The target is a DUF3945 domain-containing protein.

Target sequence: MNLTGSVNLLKLEKAGIATIKNKKCVVIPIEENDLYVSMDENLKAKAVYLNVNINERREPSQYGNTHYCKQYLSKQYKDANKAEAEAKSKVYLGDFKPYEFEGSGNAAATVDAPVVQVDDDSLPF

Starting minibinder: NFMFEYSERYQNIQAKLEAPITEEAIAELEAFLAELEAKYEELKGDIDPNFPGDVRQLADLAAVIRNIRRWLAELRRRLAQ

Structure prediction before any mutation:
Amino acid sequence: MNLTGSVNLLKLEKAGIATIKNKKCVVIPIEENDLYVSMDENLKAKAVYLNVNINERREPSQYGNTHYCKQYLSKQYKDANKAEAEAKSKVYLGDFKPYEFEGSGNAAATVDAPVVQVDDDSLPF
Amino acid sequence: NFMFEYSERYQNIQAKLEAPITEEAIAELEAFLAELEAKYEELKGDIDPNFPGDVRQLADLAAVIRNIRRWLAELRRRLAQ
Repeated sequence: MNLTGSVNLLKLEKAGIATIKNKKCVVIPIEENDLYVSMDENLKAKAVYLNVNINERREPSQYGNTHYCKQYLSKQYKDANKAEAEAKSKVYLGDFKPYEFEGSGNAAATVDAPVVQVDDDSLPF
Repeated sequence: NFMFEYSERYQNIQAKLEAPITEEAIAELEAFLAELEAKYEELKGDIDPNFPGDVRQLADLAAVIRNIRRWLAELRRRLAQ
């Protein structure tokens, strides 16, 4: 099953938009958000990861979303940052729904090109 | 993140070993390796095998440990000359 959706990067703690060398950038604090910086064998950074859970909803949302995305925090972060971890456990980073590849022969599901809205954090699930 | 701290310490040790190679600088590298190995065992004992972050962190640290062991063997060989 293929999912499509969005992740709202500004829901990350102290994330913002800044202009750096005349380019607008999204700036995300690494340690405050438990971002994992993957290092090569010489201890130089090669990747940065945000670890997430993508969980199936009990029932689809009113916008057709079948899955939601939350941050998955490391044990080390949770042990050292209990209040912040509790707050982050309540943040929905994104919502996802099934999509079908156009050449798969189930075009009837796409005939009604619906306007899809991202679920609001305030909605109960 | 302890990996940033390790990265900085490793760069400082590398600078001390550029030339000349000294037994004091090699001892610092050996102490650092021992610390990394202890951290690896600590993390391995606390791993969630279903959490990609934990698995990736162990793999990254293992690669660093293997690289430093290889470098230490090379340094010791050069000192024996």

Every structure and binding outcome here comes from a computed prediction, not a measurement.

The first candidate, Asp60→Glu, scores below the starting design, which remains the template. In the binder's third helix, Asp60 hydrogen-bonds to target Tyr36 and Ser38. Glutamate keeps both bonds and adds one to the backbone of target Met39, so the contacts don't explain the drop. The longer side chain may simply fit less comfortably.

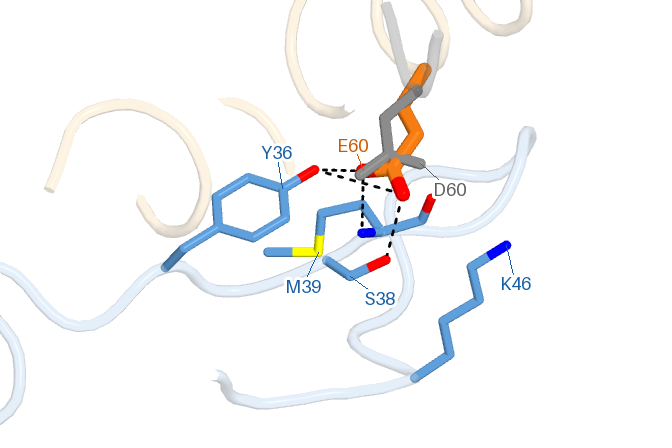
Asp60→Glu, with the old side chain in gray, the new one in orange, and target Tyr36, Ser38, Met39 and Lys46 in blue. These views use one predicted model apiece and draw its polar contacts as dashes; a bond that most other predictions lack is treated as absent in the text.

Arg56→Gly leaves predicted binding about the same and is not kept. The arginine, also in helix 3, lies against target Tyr36 and Tyr49. Glycine gives up that packing, but backbone hydrogen bonds to Tyr36 appear from binder positions 56 and 57, which may compensate.

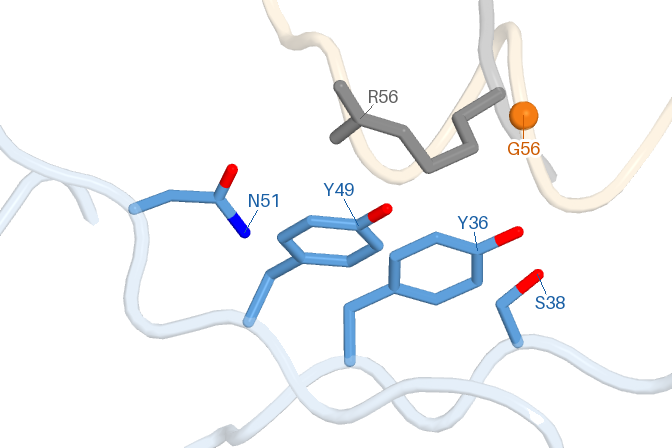
Arg56→Gly beside target Tyr36, Ser38, Tyr49 and Asn51.

Phe4→Ile is predicted to improve binding and enters the template. In helix 1, the phenylalanine covers a hydrophobic patch made of target Ile30, Val37 and Met39. Isoleucine touches Ile30 and Val37 but no longer Met39. Since no contact is added, the gain may reflect a better fit for a compact, branched side chain.

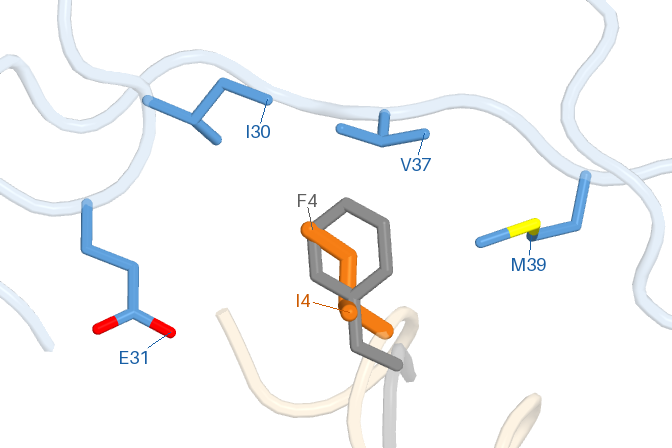
Phe4→Ile with target Ile30, Glu31, Val37 and Met39.

With Asn1→Ser, the candidate scores level with the template, so Asn1 stays. This N-terminal residue trades a hydrogen bond to the backbone of target Leu35 for one from its own backbone to target Glu31, apparently an even exchange.

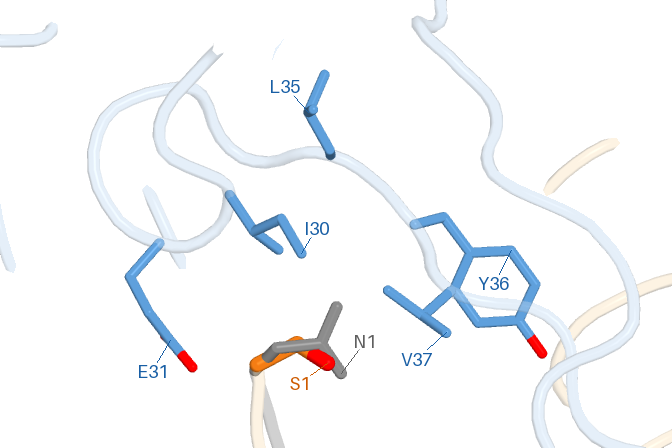
Asn1→Ser near target Ile30, Glu31 and Leu35.

Asp60→Met is predicted to impair binding severely. In the current template, the aspartate hydrogen-bonds to target Tyr36, Ser38 and the Met39 backbone, and forms a salt bridge with target Lys46. The methionine candidate cannot be placed reliably on the target, plausibly because an uncharged thioether is a poor substitute for a carboxylate in this polar network.

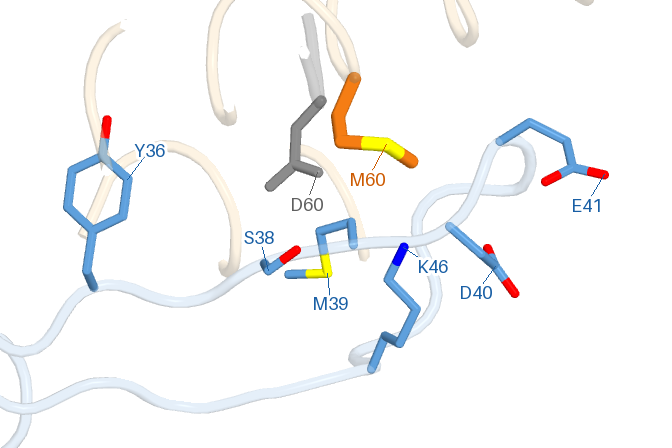
Asp60→Met among target Tyr36, Ser38, Met39 and Lys46.

Phe51→His is predicted to boost binding greatly, and this candidate becomes the template. From the loop between helices 2 and 3, phenylalanine rests on target Asn51 and Tyr72. Histidine keeps those contacts, extends them to target Leu73 and Ser74, and hydrogen-bonds to the backbone of Tyr72 and Ser74. Its likely advantage is a flat ring that can both pack and pair with exposed backbone groups.

Nearby, binder Pro52 now meets target Tyr72, and binder Asp46 gains a salt bridge to target Lys75, though it also approaches the like-charged target Asp79. Binder Asp60 loses its packing against Ser38 and its salt bridge to Lys46, costs that the gains appear to outweigh.

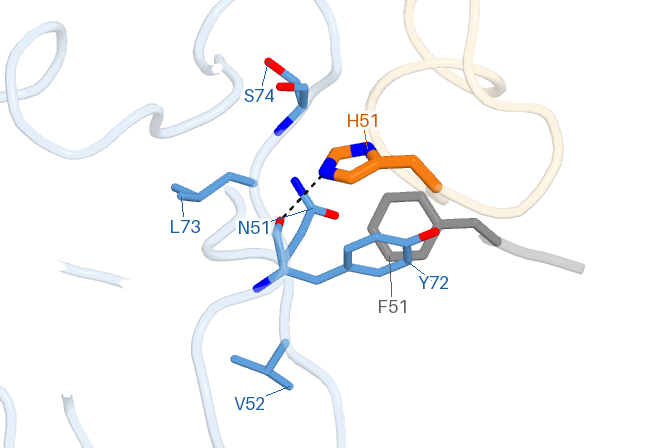
Phe51→His with target Asn51, Tyr72, Leu73 and Ser74.

Ser7→Ala makes little difference to predicted binding and is not carried forward. The helix 1 serine touches target Met39 and Leu43 and hydrogen-bonds to the latter's backbone. Alanine retains only the Leu43 packing, which suggests that the hydroxyl contributes little overall.

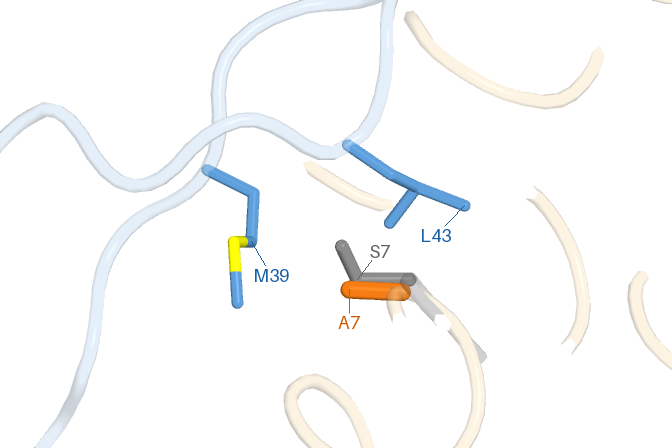
Ser7→Ala next to target Met39 and Leu43.

Gln57→Met scores above the template and is adopted. Both side chains reach from helix 3 to lie against target Tyr36, so the contacts alone don't account for the gain. A reasonable guess is that methionine suits the aromatic ring better and is cheaper to bury than a polar amide.

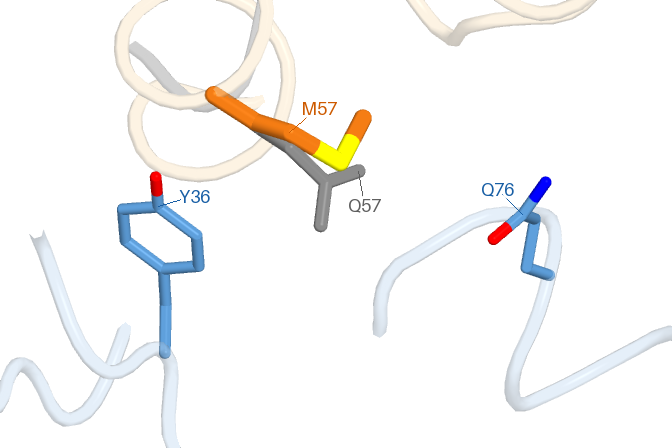
Gln57→Met with target Tyr36 and Gln76.

Val64→Tyr is predicted to diminish binding sharply. Valine sits in helix 3 against target Glu41 and Leu43. Tyrosine keeps the Leu43 contact but leaves Glu41 for target Met39, where it packs and makes a backbone hydrogen bond.

The surrounding contacts shift too. Binder Asp60 loses its bond to that same Met39 backbone, while binder Tyr6 and Asn67 stop packing against target Leu43 and Glu41, respectively. New contacts from binder Met3 to target Tyr36 and from binder Gln11 to target Lys44 evidently don't compensate. The large ring probably crowds its neighbours.

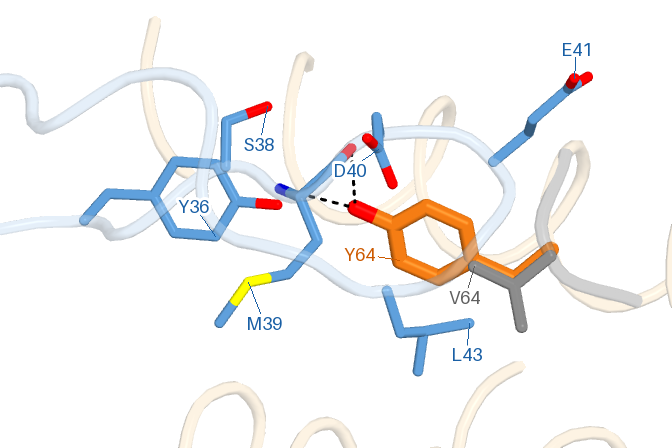
Val64→Tyr among target Tyr36, Met39, Glu41 and Leu43.

The binder edit Leu43→Asn is neutral in the prediction, and the template stands. This helix 2 leucine only grazes target Gln76, and asparagine makes no lasting contact, so there seems to be little at stake.

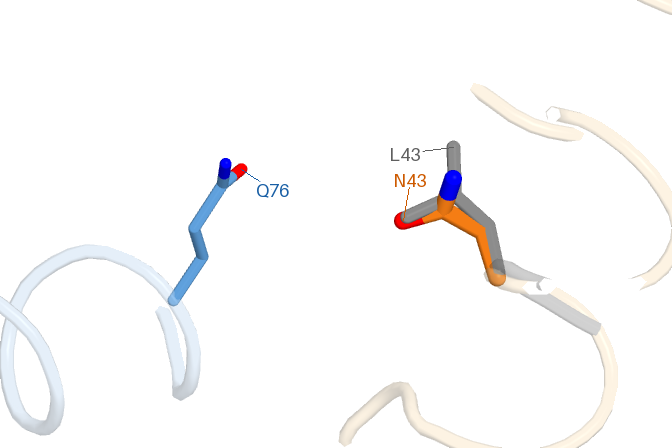
Binder Leu43→Asn near target Gln76.

Met3→Ile scores far below the template. Either residue contacts target Met39 from helix 1, but with isoleucine, binder Tyr6 loses target Leu43 and binder Ser7 loses target Met39. Branching close to the backbone may nudge the helix out of position where flexible methionine can adapt. The residue that helps at position 4 thus fares poorly right next door.

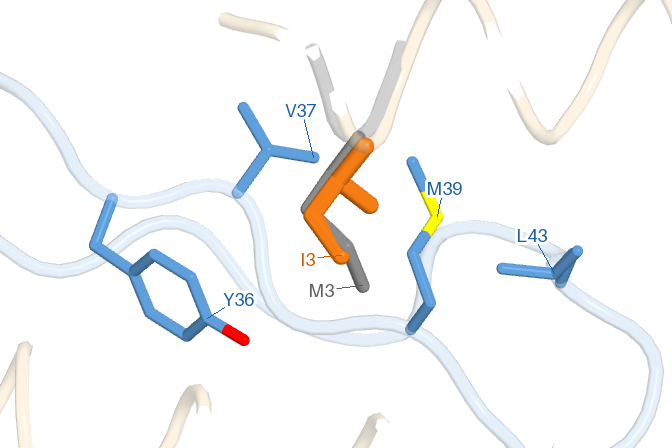
Met3→Ile with target Tyr36, Val37, Met39 and Leu43.

For Asp60→Tyr, the prediction is heavily impaired binding. No dependable bound arrangement emerges, so the new contacts are unknown. Tyrosine has a hydroxyl, but at the end of a bulky ring it is probably unable to reproduce the aspartate's bonds to target Tyr36, Ser38 and the Met39 backbone.

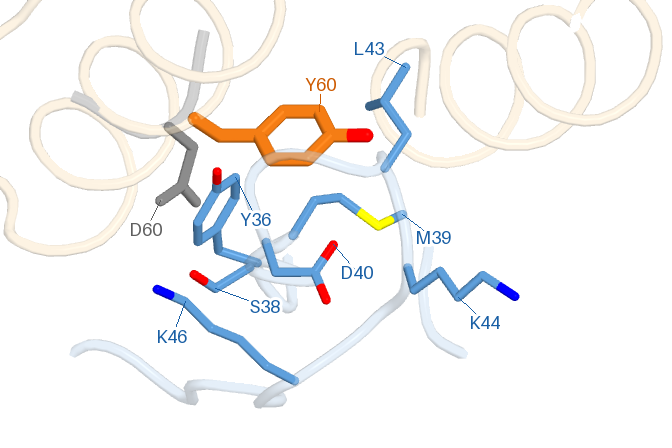
Asp60→Tyr laid onto the template's pose, with target Tyr36, Ser38, Met39 and Lys46.

Asp60→Leu also scores far below the template, again with its position on the target uncertain. Leucine is close to aspartate in shape, yet its side chain can make none of those hydrogen bonds. That points to lost polar chemistry, and not just added bulk, as the problem at this position.

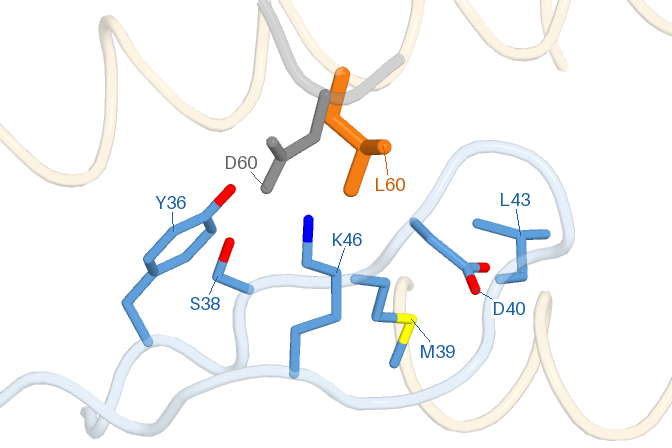
Asp60→Leu beside target Tyr36, Ser38, Met39 and Lys46.

Arg70→Ser leaves predicted binding essentially unchanged and is not kept. The helix 3 arginine forms a salt bridge with target Glu41, whereas serine has no consistent partner. Charge pairs at the rim of an interface often add little because water competes for them, which may be the case here.

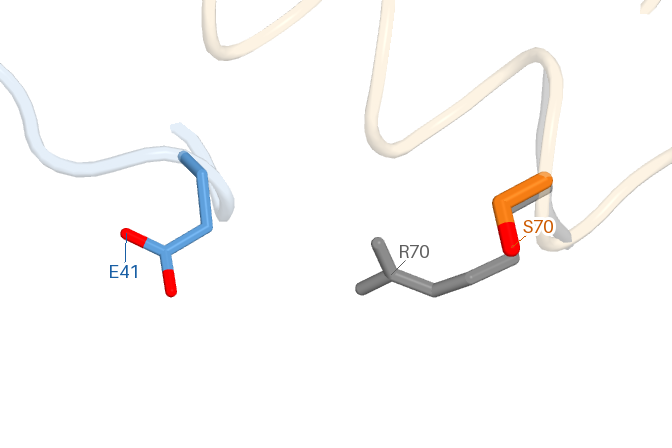
Arg70→Ser with target Glu41.

Ala63→His scores on a par with the template, so alanine stays. Both residues merely brush target Glu41 from helix 3, and the larger ring finds nothing more to hold. Binder His51 loses its contact with target Leu73 at no evident cost.

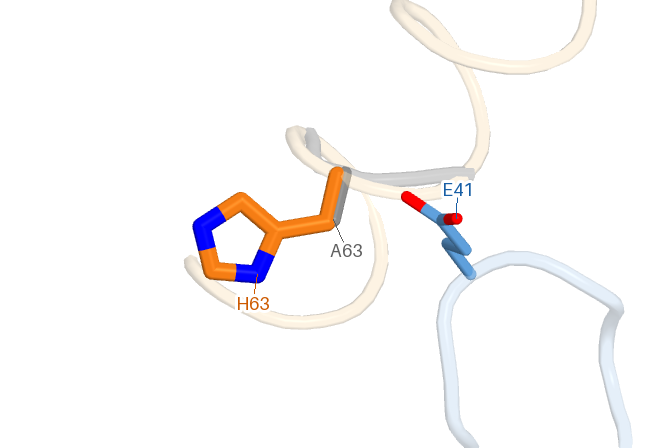
Ala63→His near target Glu41.

Arg70→Leu is predicted neither to boost nor to diminish binding, and the template is retained. The salt bridge to target Glu41 disappears and leucine establishes nothing in its place. With both a polar and a hydrophobic replacement tolerated, that bridge looks dispensable.

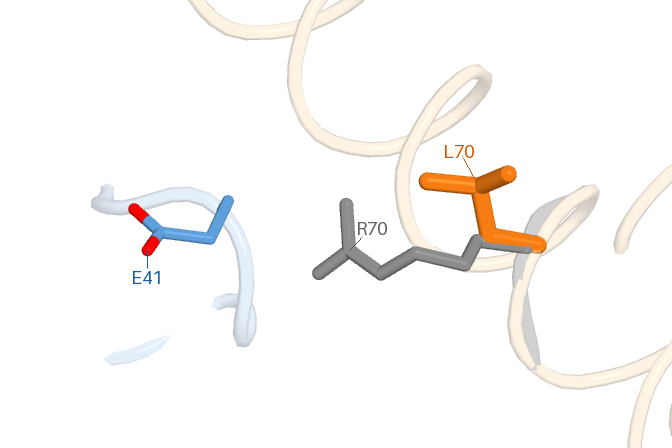
Arg70→Leu with target Glu41.

Gly53→Lys is predicted to impair binding strongly. At the start of helix 3, glycine hydrogen-bonds through its backbone to target Asn51. Lysine instead forms a salt bridge with target Asp34, lies against target Tyr36 and Ser74, and hydrogen-bonds to Ser74.

Meanwhile, binder Asp46 loses its salt bridge to target Lys75, binder Asp48 its hydrogen bond to target Tyr72, and binder His51 its contact with target Leu73. Making room for the long side chain probably unseats the adjacent loop, so an edit's own new contacts can be a misleading guide.

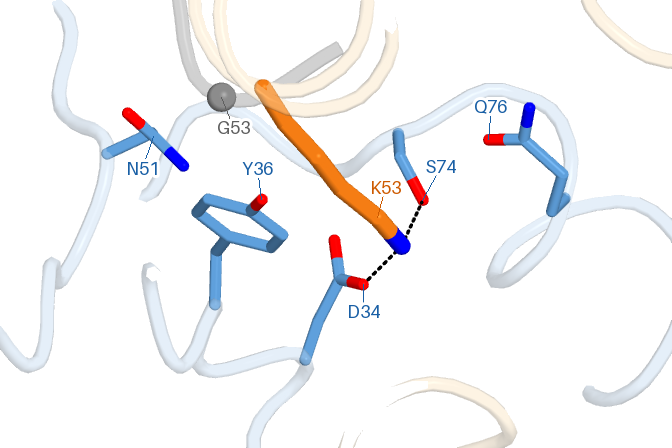
Gly53→Lys among target Asp34, Tyr36, Asn51 and Ser74.

Val64→Ile scores about the same as the template, which keeps its valine. Isoleucine rests on target Glu41 and Leu43 just as valine does. The site seems to accept a slightly larger aliphatic group without rewarding it, in contrast to its poor tolerance of tyrosine.

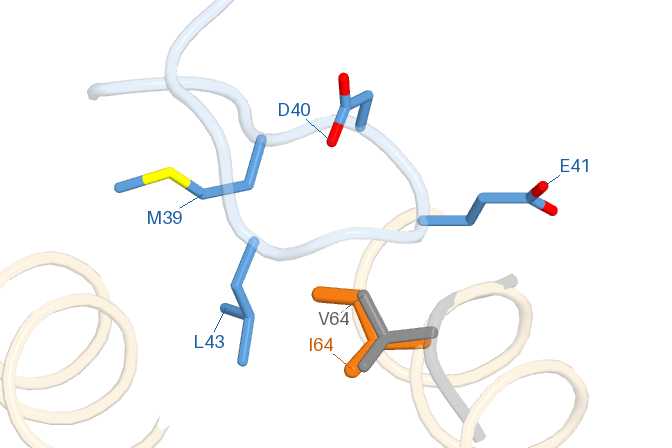
Val64→Ile with target Met39, Asp40, Glu41 and Leu43.

Asp54→Glu has no appreciable effect on predicted binding and is not adopted. Early in helix 3, aspartate hardly reaches target Ser74 and Lys75. Glutamate packs against Ser74 and hydrogen-bonds to the Lys75 backbone, but binder His51 loses target Leu73, and these changes may cancel.

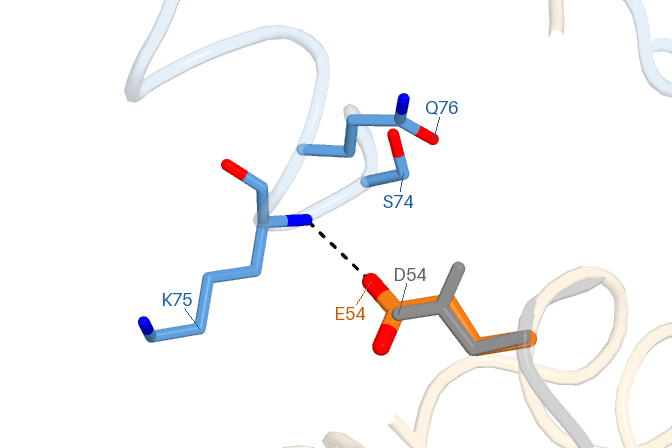
Asp54→Glu near target Ser74, Lys75 and Gln76.

The best design overall carries Phe4→Ile/Phe51→His/Gln57→Met. It scores far above the starting minibinder, and its interface is modelled with confidence.

Final sequence: NFMIEYSERYQNIQAKLEAPITEEAIAELEAFLAELEAKYEELKGDIDPNHPGDVRMLADLAAVIRNIRRWLAELRRRLAQ

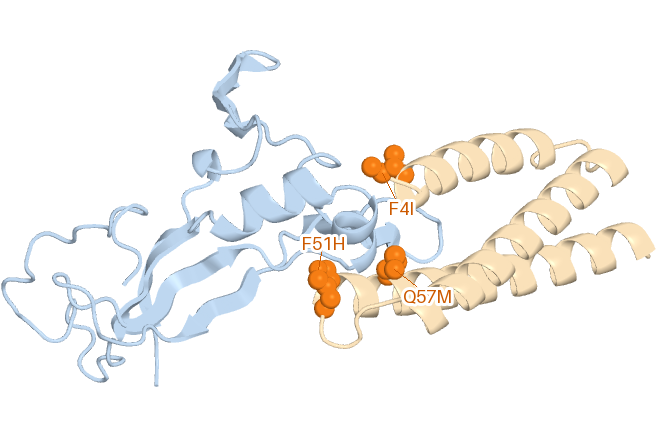
The final complex, with the target in pale blue, the binder in pale orange, and the side chains changed by Phe4→Ile/Phe51→His/Gln57→Met as orange spheres.

For this target, the predictions favor a binder with polar anchors surrounded by well-fitted nonpolar side chains. Binder position 60 wants aspartate, bonded to target Tyr36, Ser38 and the Met39 backbone. Even glutamate scores lower, and methionine, leucine and tyrosine score far lower. Binder position 51 does much better with histidine than with phenylalanine, apparently because it both packs along target Tyr72 to Ser74 and bonds to their backbone.

Around these anchors, the predictions favor binder Met57 on target Tyr36, binder Ile4 at the patch around target Val37, and binder Met3 on target Met39. Position 64 suits valine or isoleucine against target Glu41 and Leu43, and position 53 is best left as glycine. Binder positions 1, 7, 43, 54, 56, 63 and 70 tolerate the individual edits tried, without predicted gain. The changes to avoid are replacing Asp60, putting isoleucine at position 3, and adding bulk such as lysine at 53 or tyrosine at 64, where new contacts come at the expense of established ones.